# A minibinder interface on a GntR family regulator

The target was a GntR family transcriptional regulator from Eubacteriales, and the sequence used may represent a single domain. The site combined a hydrophobic patch on its helices with an adjoining loop and nearby charged side chains.

Target sequence: MFSIDVSGREPIYIQIEKSIIKFINLGIYEENSPLPSVRSLAMELGINPNTVSKAYRDLEQQGVIYTIAGKGVFVNKTELESVHEKIASQIKAVVSDAKMAGMNKNDVVDIVNGVWRKSDD

Starting minibinder, 93 residues: SDLLELIEELIDALDDPDAREMKRILKRLKRLLKEAFKFAPPEARPAILRRFYNRYEPAFRPFERFYRRYRRGDRELTDEDRDAVRFFKRLLQ

Folding the sequences together gives this model.
């Protein structure tokens, strides 16, 4: 077992993959958003195009992106959990806890209405 | 409107200890957006800013309102300002 070597910096193609996944998860890139060409991204990052090509192939195999010949590379609808889905799960868990603790449904609804009171701002 | 301009102006203006956490979060947002620009052609960069603002508009509007108050000399943070900071802090973890 080895734990000391943080010099195992991730390969550049992994860093590209993680960045693209991060932007998708944050909602910066939507389904069907265009991504730069391999050549364009390699030029922007100052790296070998083969490195970008490897990242794109890996992401395509994972279903994160897709390619349309003659048109380019695009974000796919994936299994990645969006910010909205993550928040929805947290709301469900908290509301379930409130129910198990014996809170009245109307009390929970009143809290929601208080948070969403927009016209008084 | 230019989300980066708002972020940069706030970063430069904020000097109050009470706004220190807001300044930290704004710096992280700036870094995120500049990183995202590297993964997009230059002509798509305005759309990235617009999309990100629109997606989190309820959290960006408190920053806009705070900046307007700040320019008039009002340095008080509201609960809504603190909620926006807390949201982005969680978002960027």
């Amino acid at each position: 077992m080895f734990s000391i070597d943080v010099s195992g910096r991730e390969p550049i193609y992994i860093q590209i993959e993680k960045s693209i996944i991060k932007f998708i998860n944050l909602g910066i890139y939507e389904e069907n958003s265009p991504l730069p060409s391999v050549r364009s991204l390699a030029m922007e990052l100052g790296i070998n195009p083969n490195t970008v090509s490897k990242a794109y192939r890996d992401l395509e195999q994972q279903g994160v992106i897709y390619t349309i010949a003659g048109k380019g590379v695009f974000v796919n609808k994936t299994e990645l959990e969006s910010v909205h889905e993550k928040i929805a799960s947290q709301i469900k868990a908290v509301v379930s806890d409130a129910k198990m603790a014996g809170m009245n449904k109307n009390d929970v609804v009143d809290i929601v209405n208080g948070v969403w009171r927009k016209s008084d701002d | 409107s230019d989300l980066l301009e708002l972020i940069e102006e706030l970063i430069d203006a904020l000097d109050d200890p009470d706004a220190r956490e807001m300044k930290r979060i704004l710096k992280r947002l700036k870094r995120l957006l500049k990183e995202a620009f590297k993964f997009a052609p230059p002509e798509a960069r305005p759309a990235i800013l617009r999309r990100f603002y629109n997606r989190y508009e309820p959290a960006f509007r408190p920053f806009e309102r705070f900046y307007r108050r700040y320019r008039r000399g009002d340095r008080e943070l509201t609960d809504e300002d603190r909620d926006a900071v807390r949201f982005f802090k969680r978002l960027l973890q």

All structures and binding outcomes here are predictions, with no affinity measurements behind them. Each step changed the binder and was compared with the reference, the best design up to that point.

## The patch around target Phe23 and Ile28

Step 1, L32I/F52H, changed Leu32, which lay against target Phe23, Leu26 and Ile28, and Phe52, which also met Ile28. Predicted binding was greatly reduced. No reliable pose emerged; a differently branched side chain or a more polar ring may have fitted this hydrophobic surface poorly.

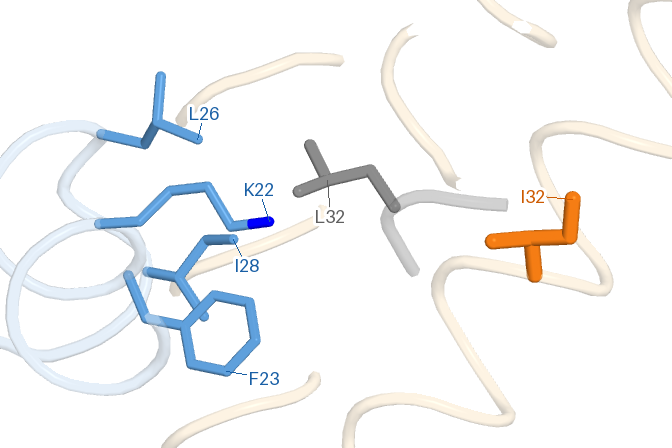
L32I overlaid on the reference pose near target Phe23, Leu26 and Ile28, with the old side chain gray, the new one orange and target residues blue. Here and below, any dashes link polar atoms that lie close in one sampled model; the text follows the consensus of the predictions, so the two can differ.

Step 2, F39M, replaced a ring nestled among target Ser19, Ile20, Phe23, Tyr29, Leu41 and Leu45. Predicted binding was essentially unchanged, and Phe39 stayed. Methionine lost the packing with Tyr29 and Leu45 but kept the rest, along with a backbone hydrogen bond to Tyr29, suggesting that aromaticity was dispensable.

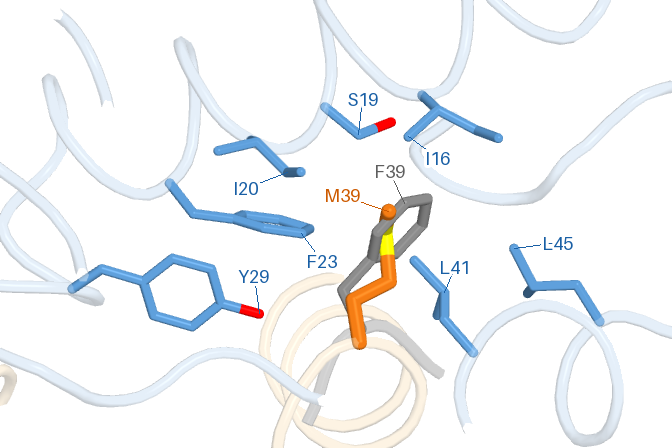
F39M among target Ile20, Phe23, Tyr29, Leu41 and Leu45.

In step 3, K38R/R45K, the original Lys38 rested on target Glu44 and Leu45, while binder Arg45 had no lasting partner. The modelled interaction became much weaker. The binder could not be placed confidently, and the contacts did not explain why charge-preserving changes cost so much.

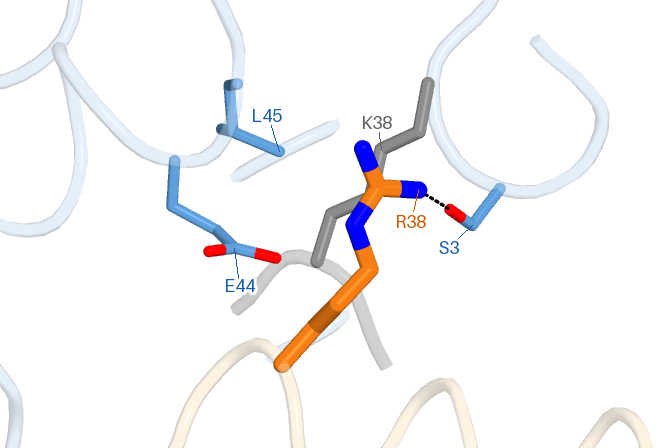
K38R beside target Glu44 and Leu45.

Step 4 made F52I/L91M, where Phe52 had touched target Ile28 and Leu91 had touched target Leu26 and Val83. The pair was predicted to weaken binding sharply. Its pose was uncertain; since both replacements were hydrophobic, shape probably mattered at one or both positions.

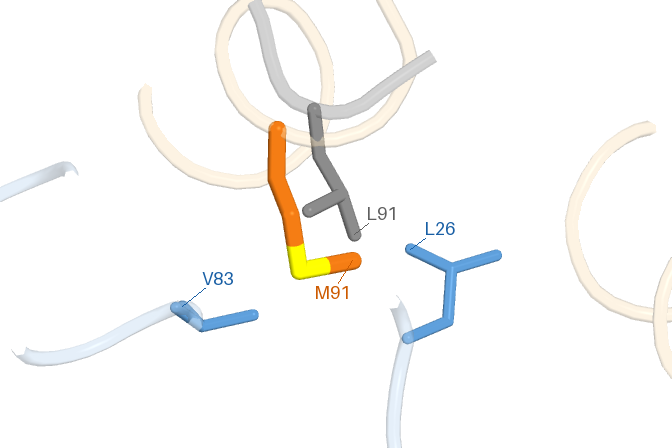
L91M near target Leu26 and Val83.

Step 5, L32Y/R55A, altered Leu32 on the hydrophobic patch and Arg55, which leaned on target Gly27. This variant was expected to be a weaker binder. Tyr32 met target Lys22 instead of the patch, and Ala55 made no stable contact, so either loss could have been responsible.

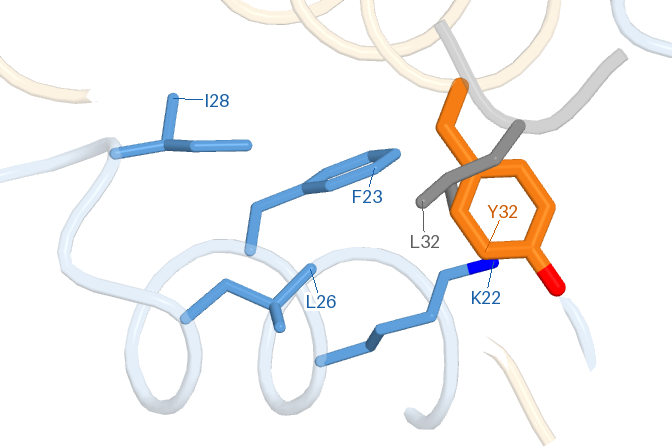
L32Y with target Lys22, Phe23, Leu26 and Ile28.

## The rim from target Ser19 to Glu30

Step 6 introduced E35M/Y56L. Glu35 had only grazed target Lys22 and Phe23, whereas Tyr56 packed against target Leu26 and hydrogen-bonded to its backbone. Predicted binding fell steeply, with no dependable pose. Leucine's side chain cannot make that hydrogen bond, a plausible cause, although Met35 may have contributed.

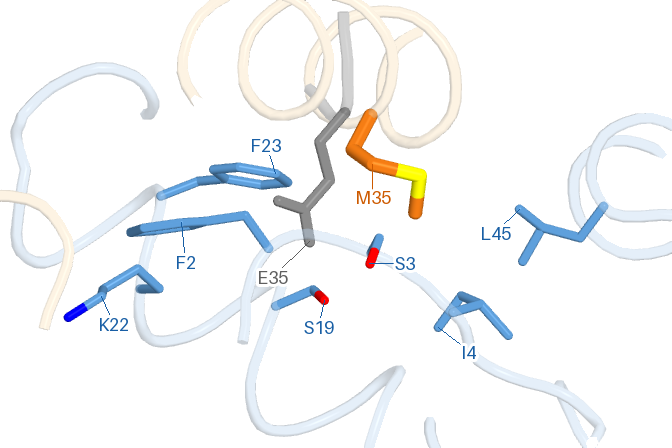
E35M near target Phe2, Ser19, Lys22 and Phe23.

Step 7, E35S/A36L, changed the loosely engaged Glu35 and its neighbour Ala36, which sat on target Phe23 and Ile28. The modelled interaction was about as strong as before, leaving the starting design as the reference. Ser35 reached target Phe2 and Leu36 kept alanine's partners. However, Leu32 lost target Ile28 and Arg51 lost its salt bridge to target Glu30, so gains and losses perhaps cancelled.

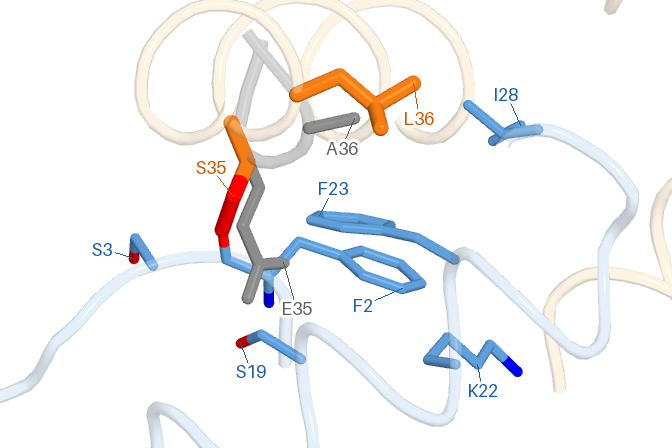
E35S/A36L beside target Phe2, Phe23 and Ile28.

Step 8, A40N, replaced a loop alanine that brushed target Tyr29 and Pro36. It was predicted to boost binding and became the reference. Asn40 settled against Tyr29, and binder Leu32 gained contact with target Lys22. The larger polar side chain probably filled space at the rim while remaining compatible with water.

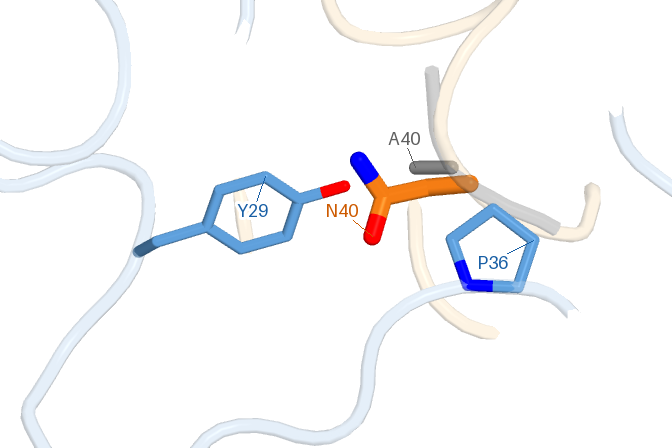
A40N next to target Tyr29 and Pro36.

Step 9 made E35S/R51A. In the new reference, Glu35 hydrogen-bonded to target Ser19, formed a salt bridge with Lys22 and touched Phe23; Arg51 bonded to the backbone of target Ile28 and paired with Glu30. The changes were predicted to diminish binding greatly. No clear pose remained, possibly because both sets of polar interactions were disrupted together.

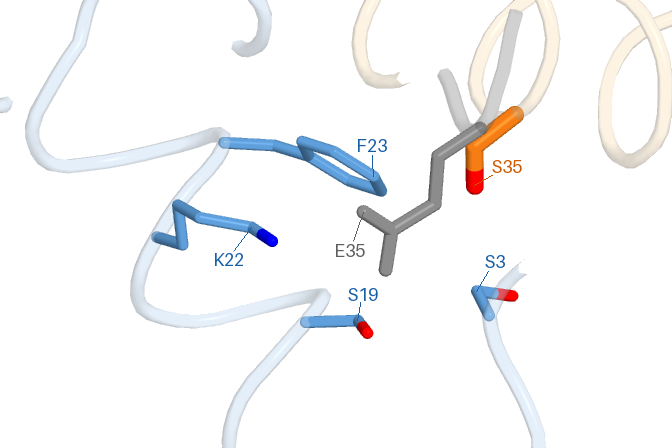
E35S overlaid on the reference pose near target Ser19, Lys22 and Phe23.

## The hydrophobic pocket and its flanks

Step 10, F39W/L91S, changed Phe39 in its pocket and Leu91, which lay on target Leu26. The result was expected to be a far weaker binder. Trp39 reached target Ile4 and Ile16 but lost the backbone bond to Tyr29, while Ser91 only skimmed the surface. Binder Glu35 also lost its salt bridge. Pocket crowding or the missing leucine may have outweighed the added packing.

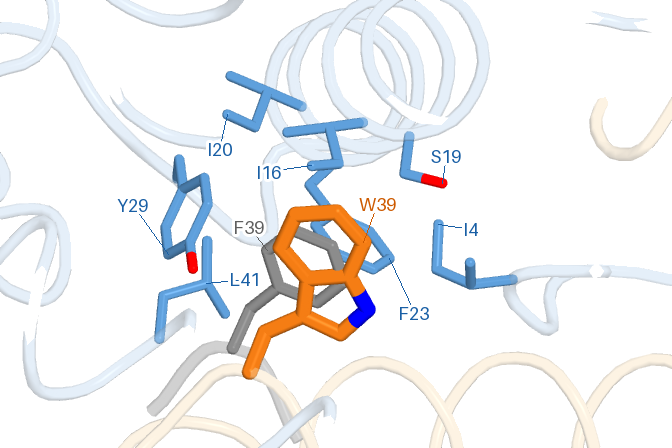
F39W among target Ile4, Ile16, Phe23 and Tyr29.

Step 11 repeated E35S/A36L with Asn40 present, Glu35 bonded to target Ser19 and Lys22, and Ala36 on target Phe23 and Ile28. This time predicted binding was reduced. Ser35 hydrogen-bonded to the backbone of target Phe2 and Leu36 retained alanine's contacts, but Leu32 lost target Lys22 and Ile28. Glu35 may have been costlier to replace with serine once it was better engaged.

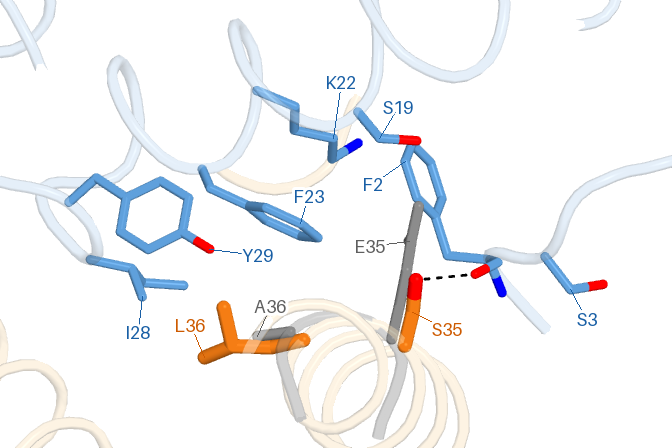
E35S/A36L with target Phe2, Ser19, Lys22, Phe23 and Ile28.

Step 12, R31S/R90F, replaced arginines that had no persistent target contacts. The modelled interaction grew stronger, and both changes joined the reference. Ser31 hydrogen-bonded to the backbone of target Met1, while Phe90 packed against target Ile87 and Gln90. Either may have helped by widening the interface.

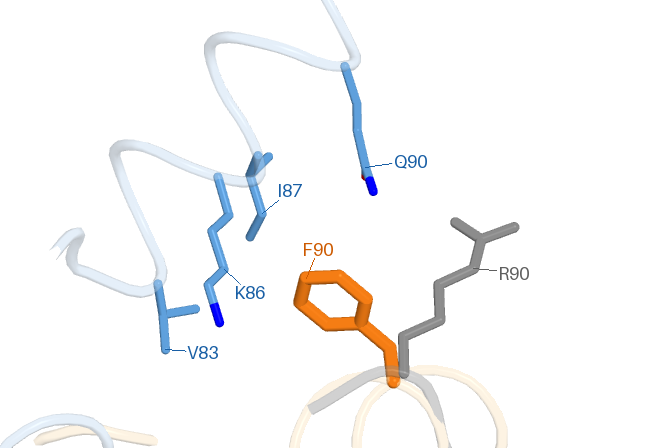
R90F beside target Val83, Lys86, Ile87 and Gln90.

Step 13 made K34M/F39A. Lys34 had no regular partner, while Phe39 filled the pocket and now also touched target Phe2 and Ile16. Predicted binding was much reduced. Met34 stayed unengaged, and Ala39 retained only Phe2, losing the backbone bond too. An emptied pocket was the likeliest cause, though F39A was not tested alone.

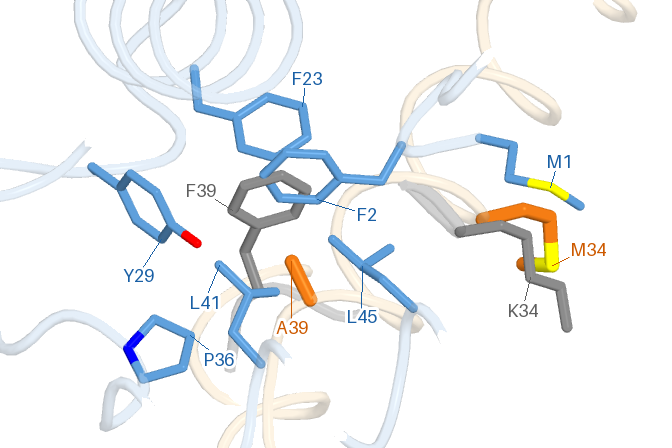
K34M/F39A with target Phe2, Phe23, Tyr29, Leu41 and Leu45.

## The target's amino terminus

In step 14, E35L/A44Q, the outgoing Glu35 touched target Phe2 and Phe23 and bonded to Ser19 and Lys22; binder Ala44 lacked a stable contact. The pair was predicted to strengthen binding and was carried forward. Leu35 packed against target Phe2, Ser3 and Phe23, while Gln44 remained free. Binder Ser31 and Leu32 also engaged Phe2, and Leu91 gained a backbone hydrogen bond to target Lys22. Hydrophobic burial plausibly repaid the lost polar bonds, although an indirect effect of Gln44 remained possible.

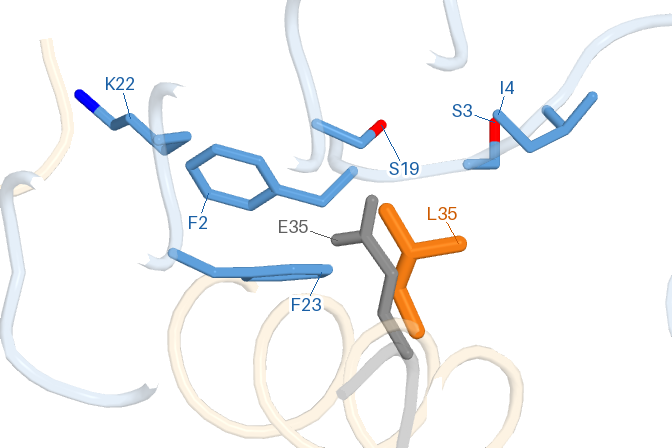
E35L near target Phe2, Ser3, Lys22 and Phe23.

Step 15, E80Q/L92K, changed Glu80, which had no consistent target contact, and Leu92, which rested on target Phe2. The modelled interaction became far weaker, and the pose was unresolved. Placing a charge at a hydrophobic contact may have been responsible, but the changes were not separated.

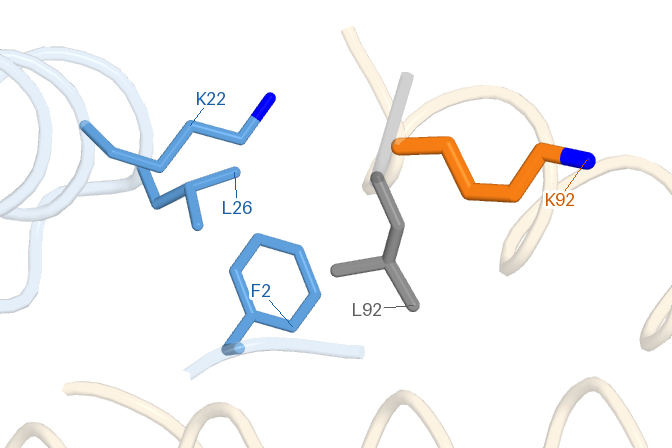
L92K overlaid on the reference pose near target Phe2, Lys22 and Leu26.

Step 16, R28E, reversed the charge of a residue that made only glancing contact with target Met1 and Phe2. Predicted binding held about level, and Arg28 was retained. Glu28 was equally peripheral, suggesting that charge mattered little there.

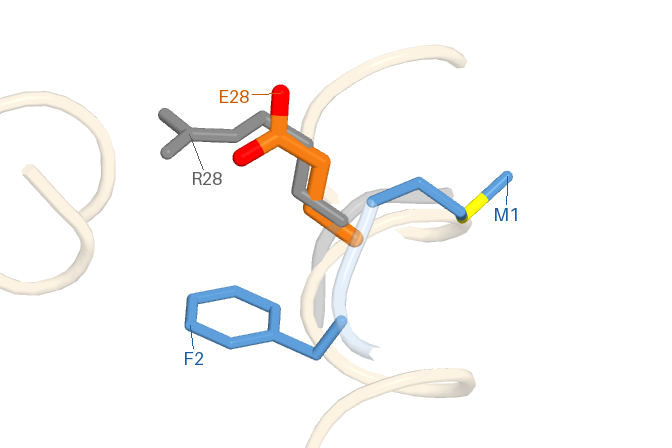
R28E beside target Met1 and Phe2.

## The whole interface

The best design came from step 14 and carried R31S/E35L/A40N/A44Q/R90F. It was expected to be a much stronger binder than the starting design, and its interface was modelled with confidence.

Final sequence: SDLLELIEELIDALDDPDAREMKRILKRLKSLLKLAFKFNPPEQRPAILRRFYNRYEPAFRPFERFYRRYRRGDRELTDEDRDAVRFFKFLLQ

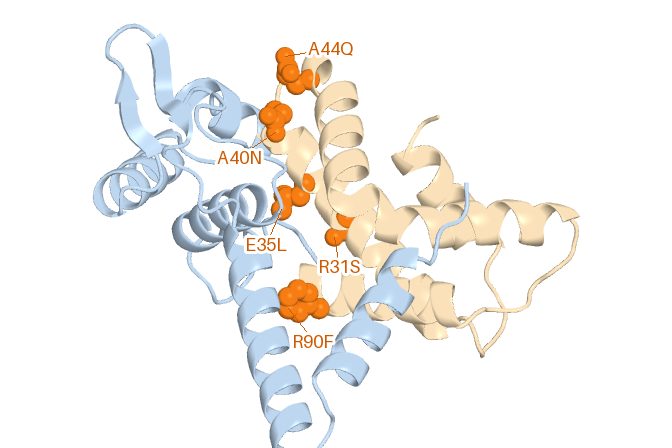
The final complex, with the target pale blue, the binder pale orange and side chains that differ from the start as orange spheres.

The predictions favored a hydrophobic face on the binder's second helix. Phe39 filled the pocket, with methionine a comparable alternative, while Leu32, Leu35 and Ala36 together covered target Phe2, Phe23, Leu26 and Ile28. Phe52, Leu91 and Leu92 extended that packing, and Arg51 and Tyr56 supplied hydrogen bonds to the target backbone. At the edges, the predictions favored asparagine at binder position 40 and, as a pair, a small polar residue at 31 and an aromatic one at 90.

They argued against alanine or tryptophan at binder position 39, polar replacements for Leu91 or Leu92, and removal of the bonding groups of Arg51 or Tyr56. Even conservative changes at Leu32, Lys38, Phe52 and Leu91 accompanied large predicted losses. Each of these warnings came from paired changes, so the cost of any single one remained uncertain.